# Side-chain chemistry at an antibody interface with a DUF3791 protein

A surface that carries opposite charges in neighbouring patches poses a chemical problem: a binder must complement each patch while covering the nonpolar atoms around it. The site considered here, on a DUF3791 domain-containing protein from an unclassified Adlercreutzia, sets an arginine-rich helical stretch beside an acidic loop and helix. The binder is an antibody Fv, with residues numbered sequentially along each chain.

Target sequence, possibly one domain of the protein: MDRQREITYMQVRMARCAMRTWDATLSQVSQRFAKYDVTAYIEQNYDLLHLEGDEAVFEDVAAYVNRREAEEHAQAR

Starting design: VH: QVQLVQSGAEVRKPGASVKVSCKASGDSFTDYYISWVRQAPGQGLEWMGSIDPFFGYTAYAQKFQGRVTITADESTSTAYMELSSLRSEDTAIYYCARQDETTGGMGSWGKGTLVTVSS VL: DIQMTQSPSTLSASIGDRVTITCRASEGVSSYLAWYQQKPGKAPKLLIYKTSNLQSGAPSRFSGSGSGTDFTLTISSLQPDDFATYYCQQYKRRRQTFGGGTKLEIK

Predicted structure:
Amino acid sequence: MDRQREITYMQVRMARCAMRTWDATLSQVSQRFAKYDVTAYIEQNYDLLHLEGDEAVFEDVAAYVNRREAEEHAQAR
Amino acid sequence: QVQLVQSGAEVRKPGASVKVSCKASGDSFTDYYISWVRQAPGQGLEWMGSIDPFFGYTAYAQKFQGRVTITADESTSTAYMELSSLRSEDTAIYYCARQDETTGGMGSWGKGTLVTVSS
Amino acid sequence: DIQMTQSPSTLSASIGDRVTITCRASEGVSSYLAWYQQKPGKAPKLLIYKTSNLQSGAPSRFSGSGSGTDFTLTISSLQPDDFATYYCQQYKRRRQTFGGGTKLEIK
């Protein structure tokens, strides 16, 4: 299985985790992931992330999103 | 309620391969991996690998990399574990388990398949 | 791979005792740690996931604690049904590992 396909699978698995954890639809998760460039974040960090289990990866992704939201709200004020 | 039904006991000679099946009944996917765990007589549990049955995405323990192949057939809700180049130390009970992708827990287990490797 | 070391390997205890079993990881596993109970001739049974979450159907006398590298499973008041072997398992890494097990025997 090639590296790009594995990255795509991680991105999709993280969207599934987000739907369940955030109690959100796929559309809502997709919009939030797009807003904060989550798919790019996963791709850029894949070499480290793929060593971790899905639960740990999702908590890293969620922390990244929360950090980006905090930065956005601080700038908007 | 998920039940995992494994194939029957196997006997093999060294150097052969074995393929064990694990059929899930009930809810057959989403948010779950199928994991394979073995236990040699009198020994502890040893994780072999796992598969996301929908994507075919696999992970293997380093010890088994190159000898184990885990596959799934989503249409029959069945996972397979094939171990090649068998040795006598591969004699064990082989369990499949459904591992929750969100919690990480292996909450449903098959009853195990005894694989005996002897000359 | 992360090594999981359980201690003690065997523990003798009496009904009603408070029992503590420990698990140490060779690297930090944050909170991604589960505990399993196994009786002879049976498949393992999940007790605790993510360090401290009691699995549905597991008795409330079981609890888990710890973080990083050091984890404990506690049975607050040992019952006859609790004599079994207990395994910890890390899933911080994609490559998962079990501890060697702790056999809990009647006094």

All structures and outcomes are computed, and none has been measured in the laboratory.

Initially, the heavy chain mainly faces the target's Y9, V12, R13, R16 and R20, while the light chain meets the stretch from L51 to E59. Each variant is built on and compared with the current lead, at first the starting design.

## 1. Light K50Y

Light K50Y, in CDR-L2, leaves predicted binding essentially unchanged. The lysine's salt bridge with target E59 becomes a tyrosine hydrogen bond, and heavy F55 stops packing on target R16. A neutral donor apparently serves E59 about as well as a charged one. The change is not kept.

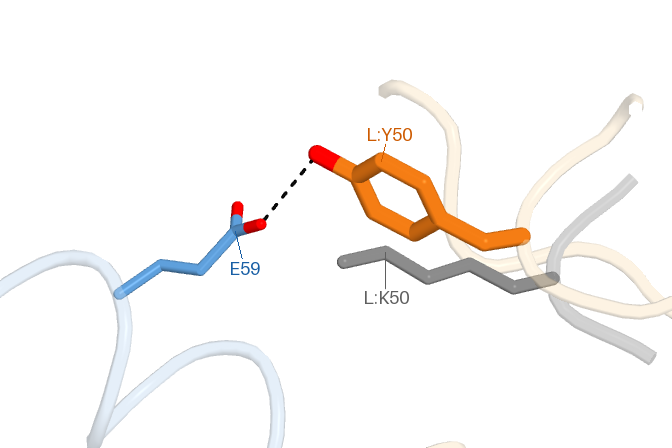
Light K50Y beside target E59, with the old side chain in gray, the new one in orange and target residues in blue. The close-ups each come from a single predicted structure, whose polar contacts are dashed; the text goes by what most predictions agree on, which may be fewer bonds.

## 2. Heavy Y33D, Y57E and E101W

With heavy Y33D, Y57E and E101W together, the prediction stays about level. In CDR-H1, D33 trades a hydrogen bond to target D54 for a salt bridge with R13, but sits near D54's like charge. In CDR-H2, position 57 shifts from target R13 to Y9. In CDR-H3, W101 gives up a salt bridge with target R16 and packs on R13, R16 and C17. Gains and losses may cancel, and the current lead stands.

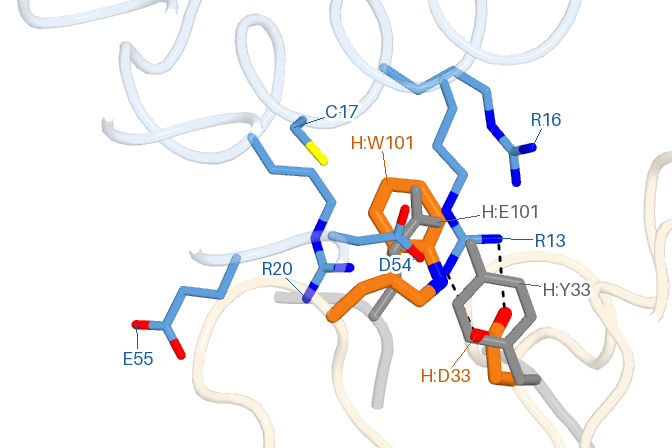
Heavy E101W and Y33D with target R13, R16, C17, R20, D54 and E55.

## 3. Light Y32F

Light Y32F, in CDR-L1, comes out ahead in the prediction. The ring still packs on target E55, A56 and E59, while the hydroxyl's hydrogen bond to E59 disappears. Salt bridges from heavy D31 to target R20 and from light K50 to E59 also go, so the contacts do not explain the gain, though they suggest the ring matters more than its hydroxyl. This variant becomes the current lead.

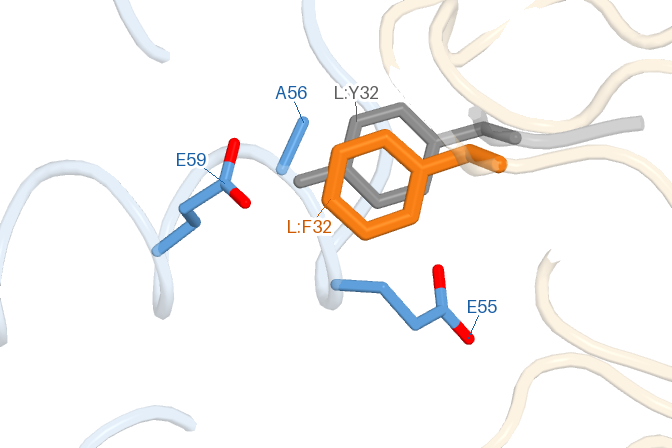
Light Y32F with target E55, A56 and E59.

## 4. Heavy Y33G and F55T, light Y91F

Combining heavy Y33G and F55T with light Y91F makes little difference to predicted binding. G33 loses contact with target D54. In CDR-H2, T55 reaches only target Y9, where phenylalanine also covered V12 and R13. Light F91, in CDR-L3, still packs on target E55. Heavy F54 newly packs on target V12 and R16, perhaps compensating for the smaller side chains. None of these changes is retained.

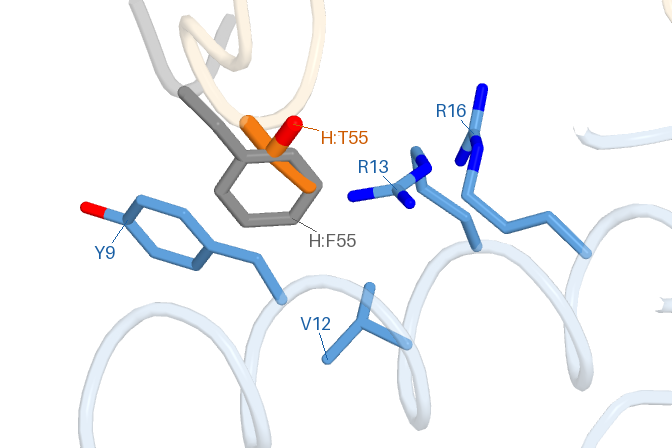
Heavy F55T with target Y9, V12, R13 and R16.

## 5. Heavy T102I and G104L, light R94Y

Under heavy T102I and G104L plus light R94Y, the modelled interface deteriorates sharply. In CDR-H3, I102 packs on target R20 instead of hydrogen bonding to it, and L104 only grazes D54 and E55, losing glycine's backbone hydrogen bond to E55. In CDR-L3, Y94 keeps the backbone pairing with target L51 but loses arginine's hydrogen bond to the H50 backbone. Each change removes a polar contact, so this variant alone cannot apportion the loss. It is discarded.

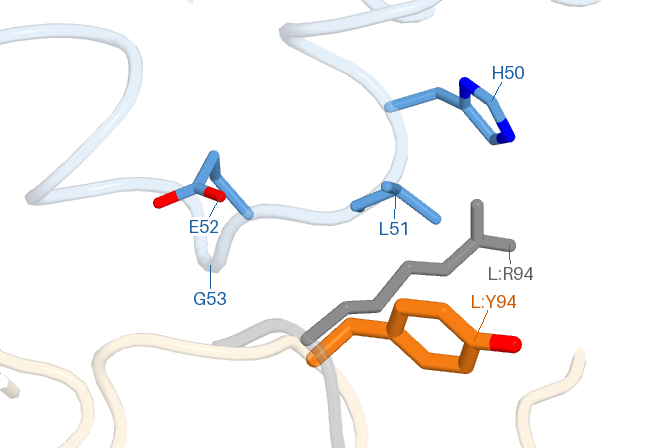
Light R94Y with target H50, L51, E52 and G53.

## 6. Light R94T

Light R94T alone is predicted to impair binding severely. Threonine preserves the backbone pairing with target L51 and hydrogen bonds to the E52 backbone in place of H50's. Both replacements at this position keep the L51 pairing yet fare badly, which points to the arginine side chain, plausibly its reach and its positive charge beside an acidic loop. R94 stays.

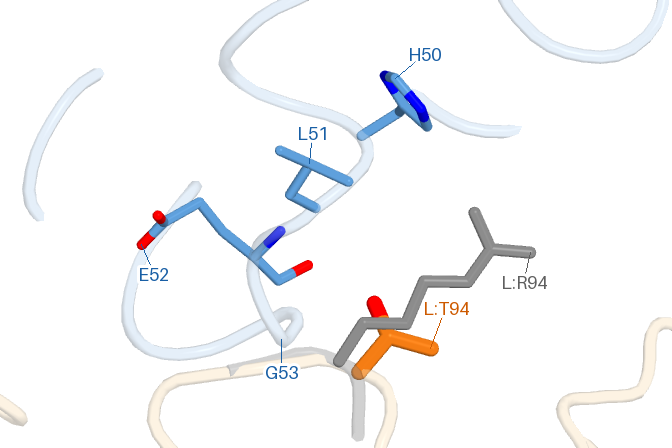
Light R94T with target H50, L51, E52 and G53.

## 7. Heavy Y33T

Heavy Y33T falls behind in the prediction. Tyrosine hydrogen bonds to and packs on target D54, whereas threonine makes no stable contact, and heavy G104 loses its backbone bond to target E55. Tyrosine's reach appears useful, although variants 2 and 4 held level without it, perhaps through their accompanying changes. Y33 is retained.

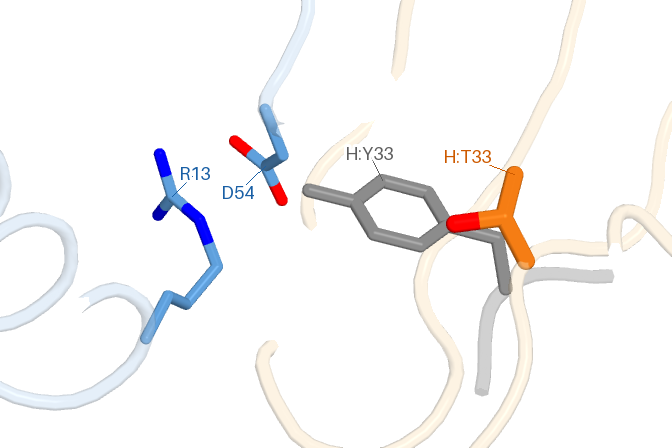
Heavy Y33T with target R13 and D54.

## 8. Heavy D31L and T103R, light F32V

Predicted binding is greatly reduced by heavy D31L and T103R with light F32V. Heavy positions 31, in CDR-H1, and 103, in CDR-H3, only brush the target before and after. Light V32 keeps target E55 but no longer covers A56 or E59, and heavy G104's backbone bond to E55 is lost. Removing the ring is a plausible cause, though it is not tested alone. The current lead is unchanged.

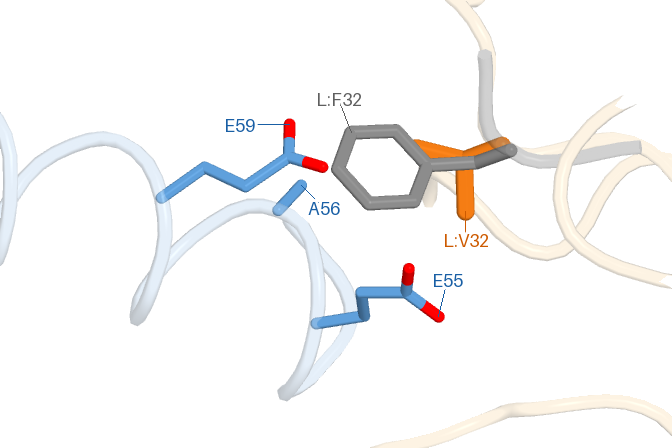
Light F32V with target E55, A56 and E59.

## 9. Heavy F55L, T103S and G104D

The modelled interface improves with heavy F55L, T103S and G104D. Leucine covers target Y9, V12 and R13 as phenylalanine did, and S103 has no lasting contact. D104 packs on target E55 despite their like charges, replacing glycine's backbone bond. Heavy F54 gains packing on target R16 and light K50 regains its salt bridge with E59, while heavy D100 and E101 lose theirs with R20 and R16. No single change can be credited, and all three enter the current lead.

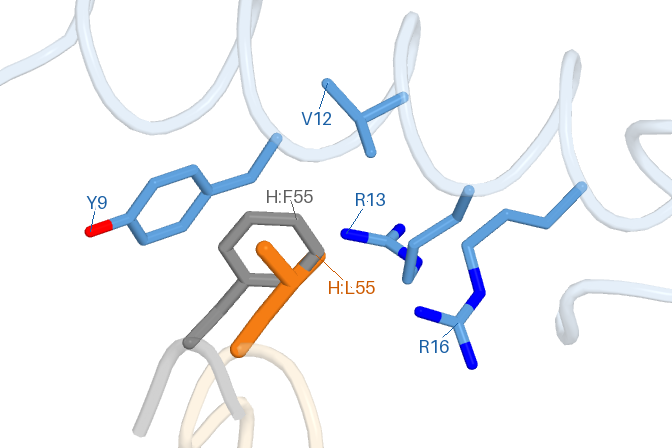
Heavy F55L with target Y9, V12, R13 and R16.

## 10. Heavy E101I

Heavy E101I is predicted to impair binding. The glutamate has no stable contact in the current lead, whereas isoleucine packs on target R16. Nearby contacts rearrange: heavy D100 and T102 engage target R20, and S103 replaces D104 against E55. The contacts do not clearly account for the loss, and the glutamate is kept.

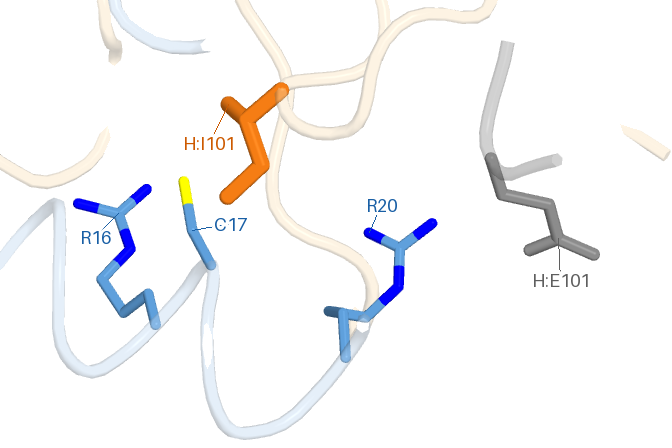
Heavy E101I with target R16, C17 and R20, the old binder laid onto the new pose.

## 11. Heavy Y57L

With heavy Y57L, predicted binding is reduced. Tyrosine packs on target R13, while leucine touches M1 instead. Heavy D31 also loses a salt bridge with target R16, and heavy L55 slips off V12. A flat ring may suit the arginine better than a branched side chain does. The change is dropped.

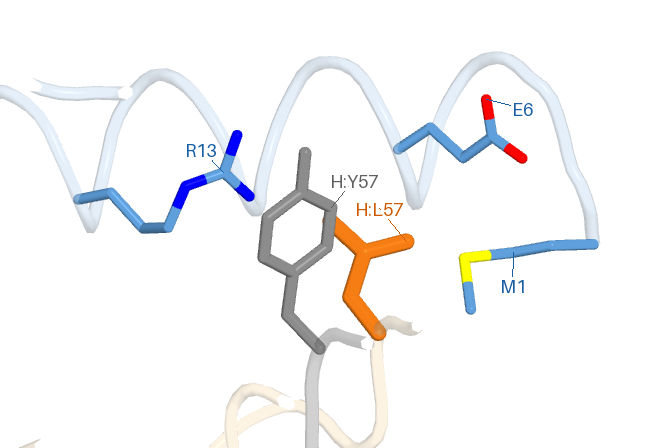
Heavy Y57L with target M1, E6 and R13.

## 12. Light Q96K

Light Q96K, in CDR-L3, is predicted to improve binding. Glutamine has no consistent contact, and lysine only skims target G53, so direct contacts explain little. Added positive charge near target E52, D54 and E55 may help at longer range. This variant becomes the current lead.

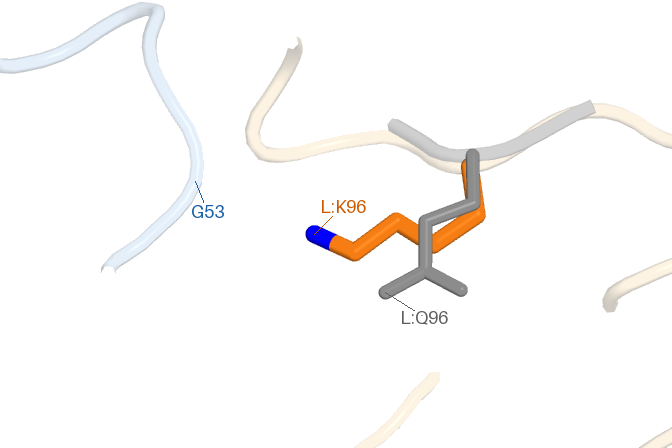
Light Q96K beside target G53.

## 13. Heavy Y57L

Repeated alongside light K96, heavy Y57L again comes out behind in the prediction. Leucine now packs on target Y9 and R13, so merely touching R13 seems insufficient. Both leucine variants lose the salt bridge between heavy D31 and target R16, suggesting that tyrosine helps position the neighbouring loop. Y57 remains.

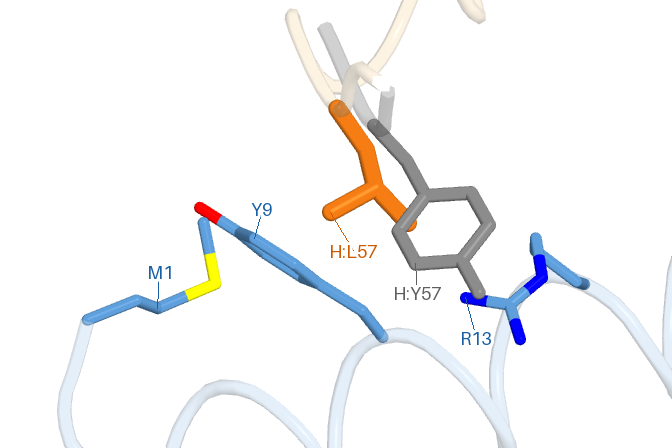
Heavy Y57L with target M1, Y9 and R13.

## 14. Heavy T30P, light Y91F and K92S

Heavy T30P with light Y91F and K92S lands far behind in the prediction. In CDR-H1, P30 loses threonine's backbone hydrogen bond to target R16. In CDR-L3, S92 keeps the backbone pairing with target G53 but forfeits the salt bridge to E52. Light F91 still packs on E55, as in the level variant 4, making the two lost polar contacts the likelier causes. The variant is set aside.

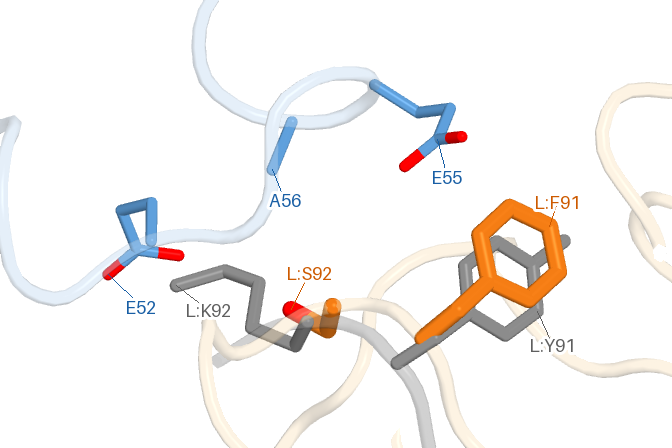
Light K92S and Y91F with target E52, E55 and A56.

## 15. Heavy L55W

The modelled interface deteriorates with heavy L55W. Tryptophan packs on target Y9 and V12 but loses R13. Heavy T30 and D31 release target R16, and light K50 releases E59, although heavy D104 gains hydrogen bonds to E55. The indole may be too bulky for a place that accommodates leucine or phenylalanine. L55 is kept.

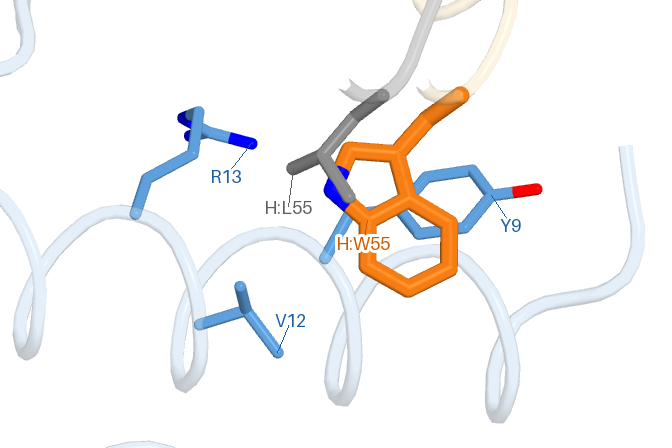
Heavy L55W with target Y9, V12 and R13.

## What the predictions favor

The best design is variant 12, which carries heavy F55L, T103S and G104D with light Y32F and Q96K. It comes out far ahead of the starting design in the prediction, and its interface is modelled with confidence.

Final design: VH: QVQLVQSGAEVRKPGASVKVSCKASGDSFTDYYISWVRQAPGQGLEWMGSIDPFLGYTAYAQKFQGRVTITADESTSTAYMELSSLRSEDTAIYYCARQDETSDGMGSWGKGTLVTVSS VL: DIQMTQSPSTLSASIGDRVTITCRASEGVSSFLAWYQQKPGKAPKLLIYKTSNLQSGAPSRFSGSGSGTDFTLTISSLQPDDFATYYCQQYKRRRKTFGGGTKLEIK

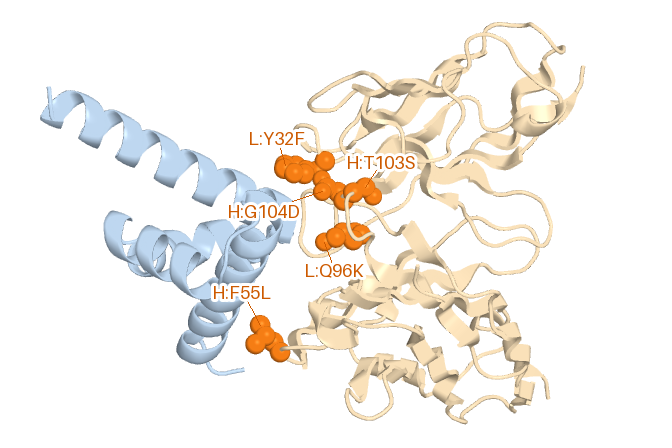
The final complex, with the target in pale blue, the binder in pale orange and side chains that differ from the start as orange spheres.

On the target's basic side, the predictions favor a moderately sized hydrophobic residue at heavy 55 over Y9, V12 and R13, tyrosine at heavy 57 against R13, and tyrosine at heavy 33 spanning R13 and D54. Target R16 is held by the heavy T30 backbone, the acidic heavy D31 and D52, and the ring of heavy F54.

On the acidic side, they favor phenylalanine at light 32 across E55, A56 and E59, a ring at light 91 against E55, and a polar donor at light 50 for E59. They also favor a basic CDR-L3, with R94 and K96 in place, K92 and R93 bridging to target E52, and backbone pairing to L51 and G53.

Taken singly, the changes to avoid are threonine at light 94 or heavy 33, leucine at heavy 57, isoleucine at heavy 101 and tryptophan at heavy 55. Shrinking light 32, removing the charge at light 92 and placing proline at heavy 30 are also suspect, though each is tested only in combination.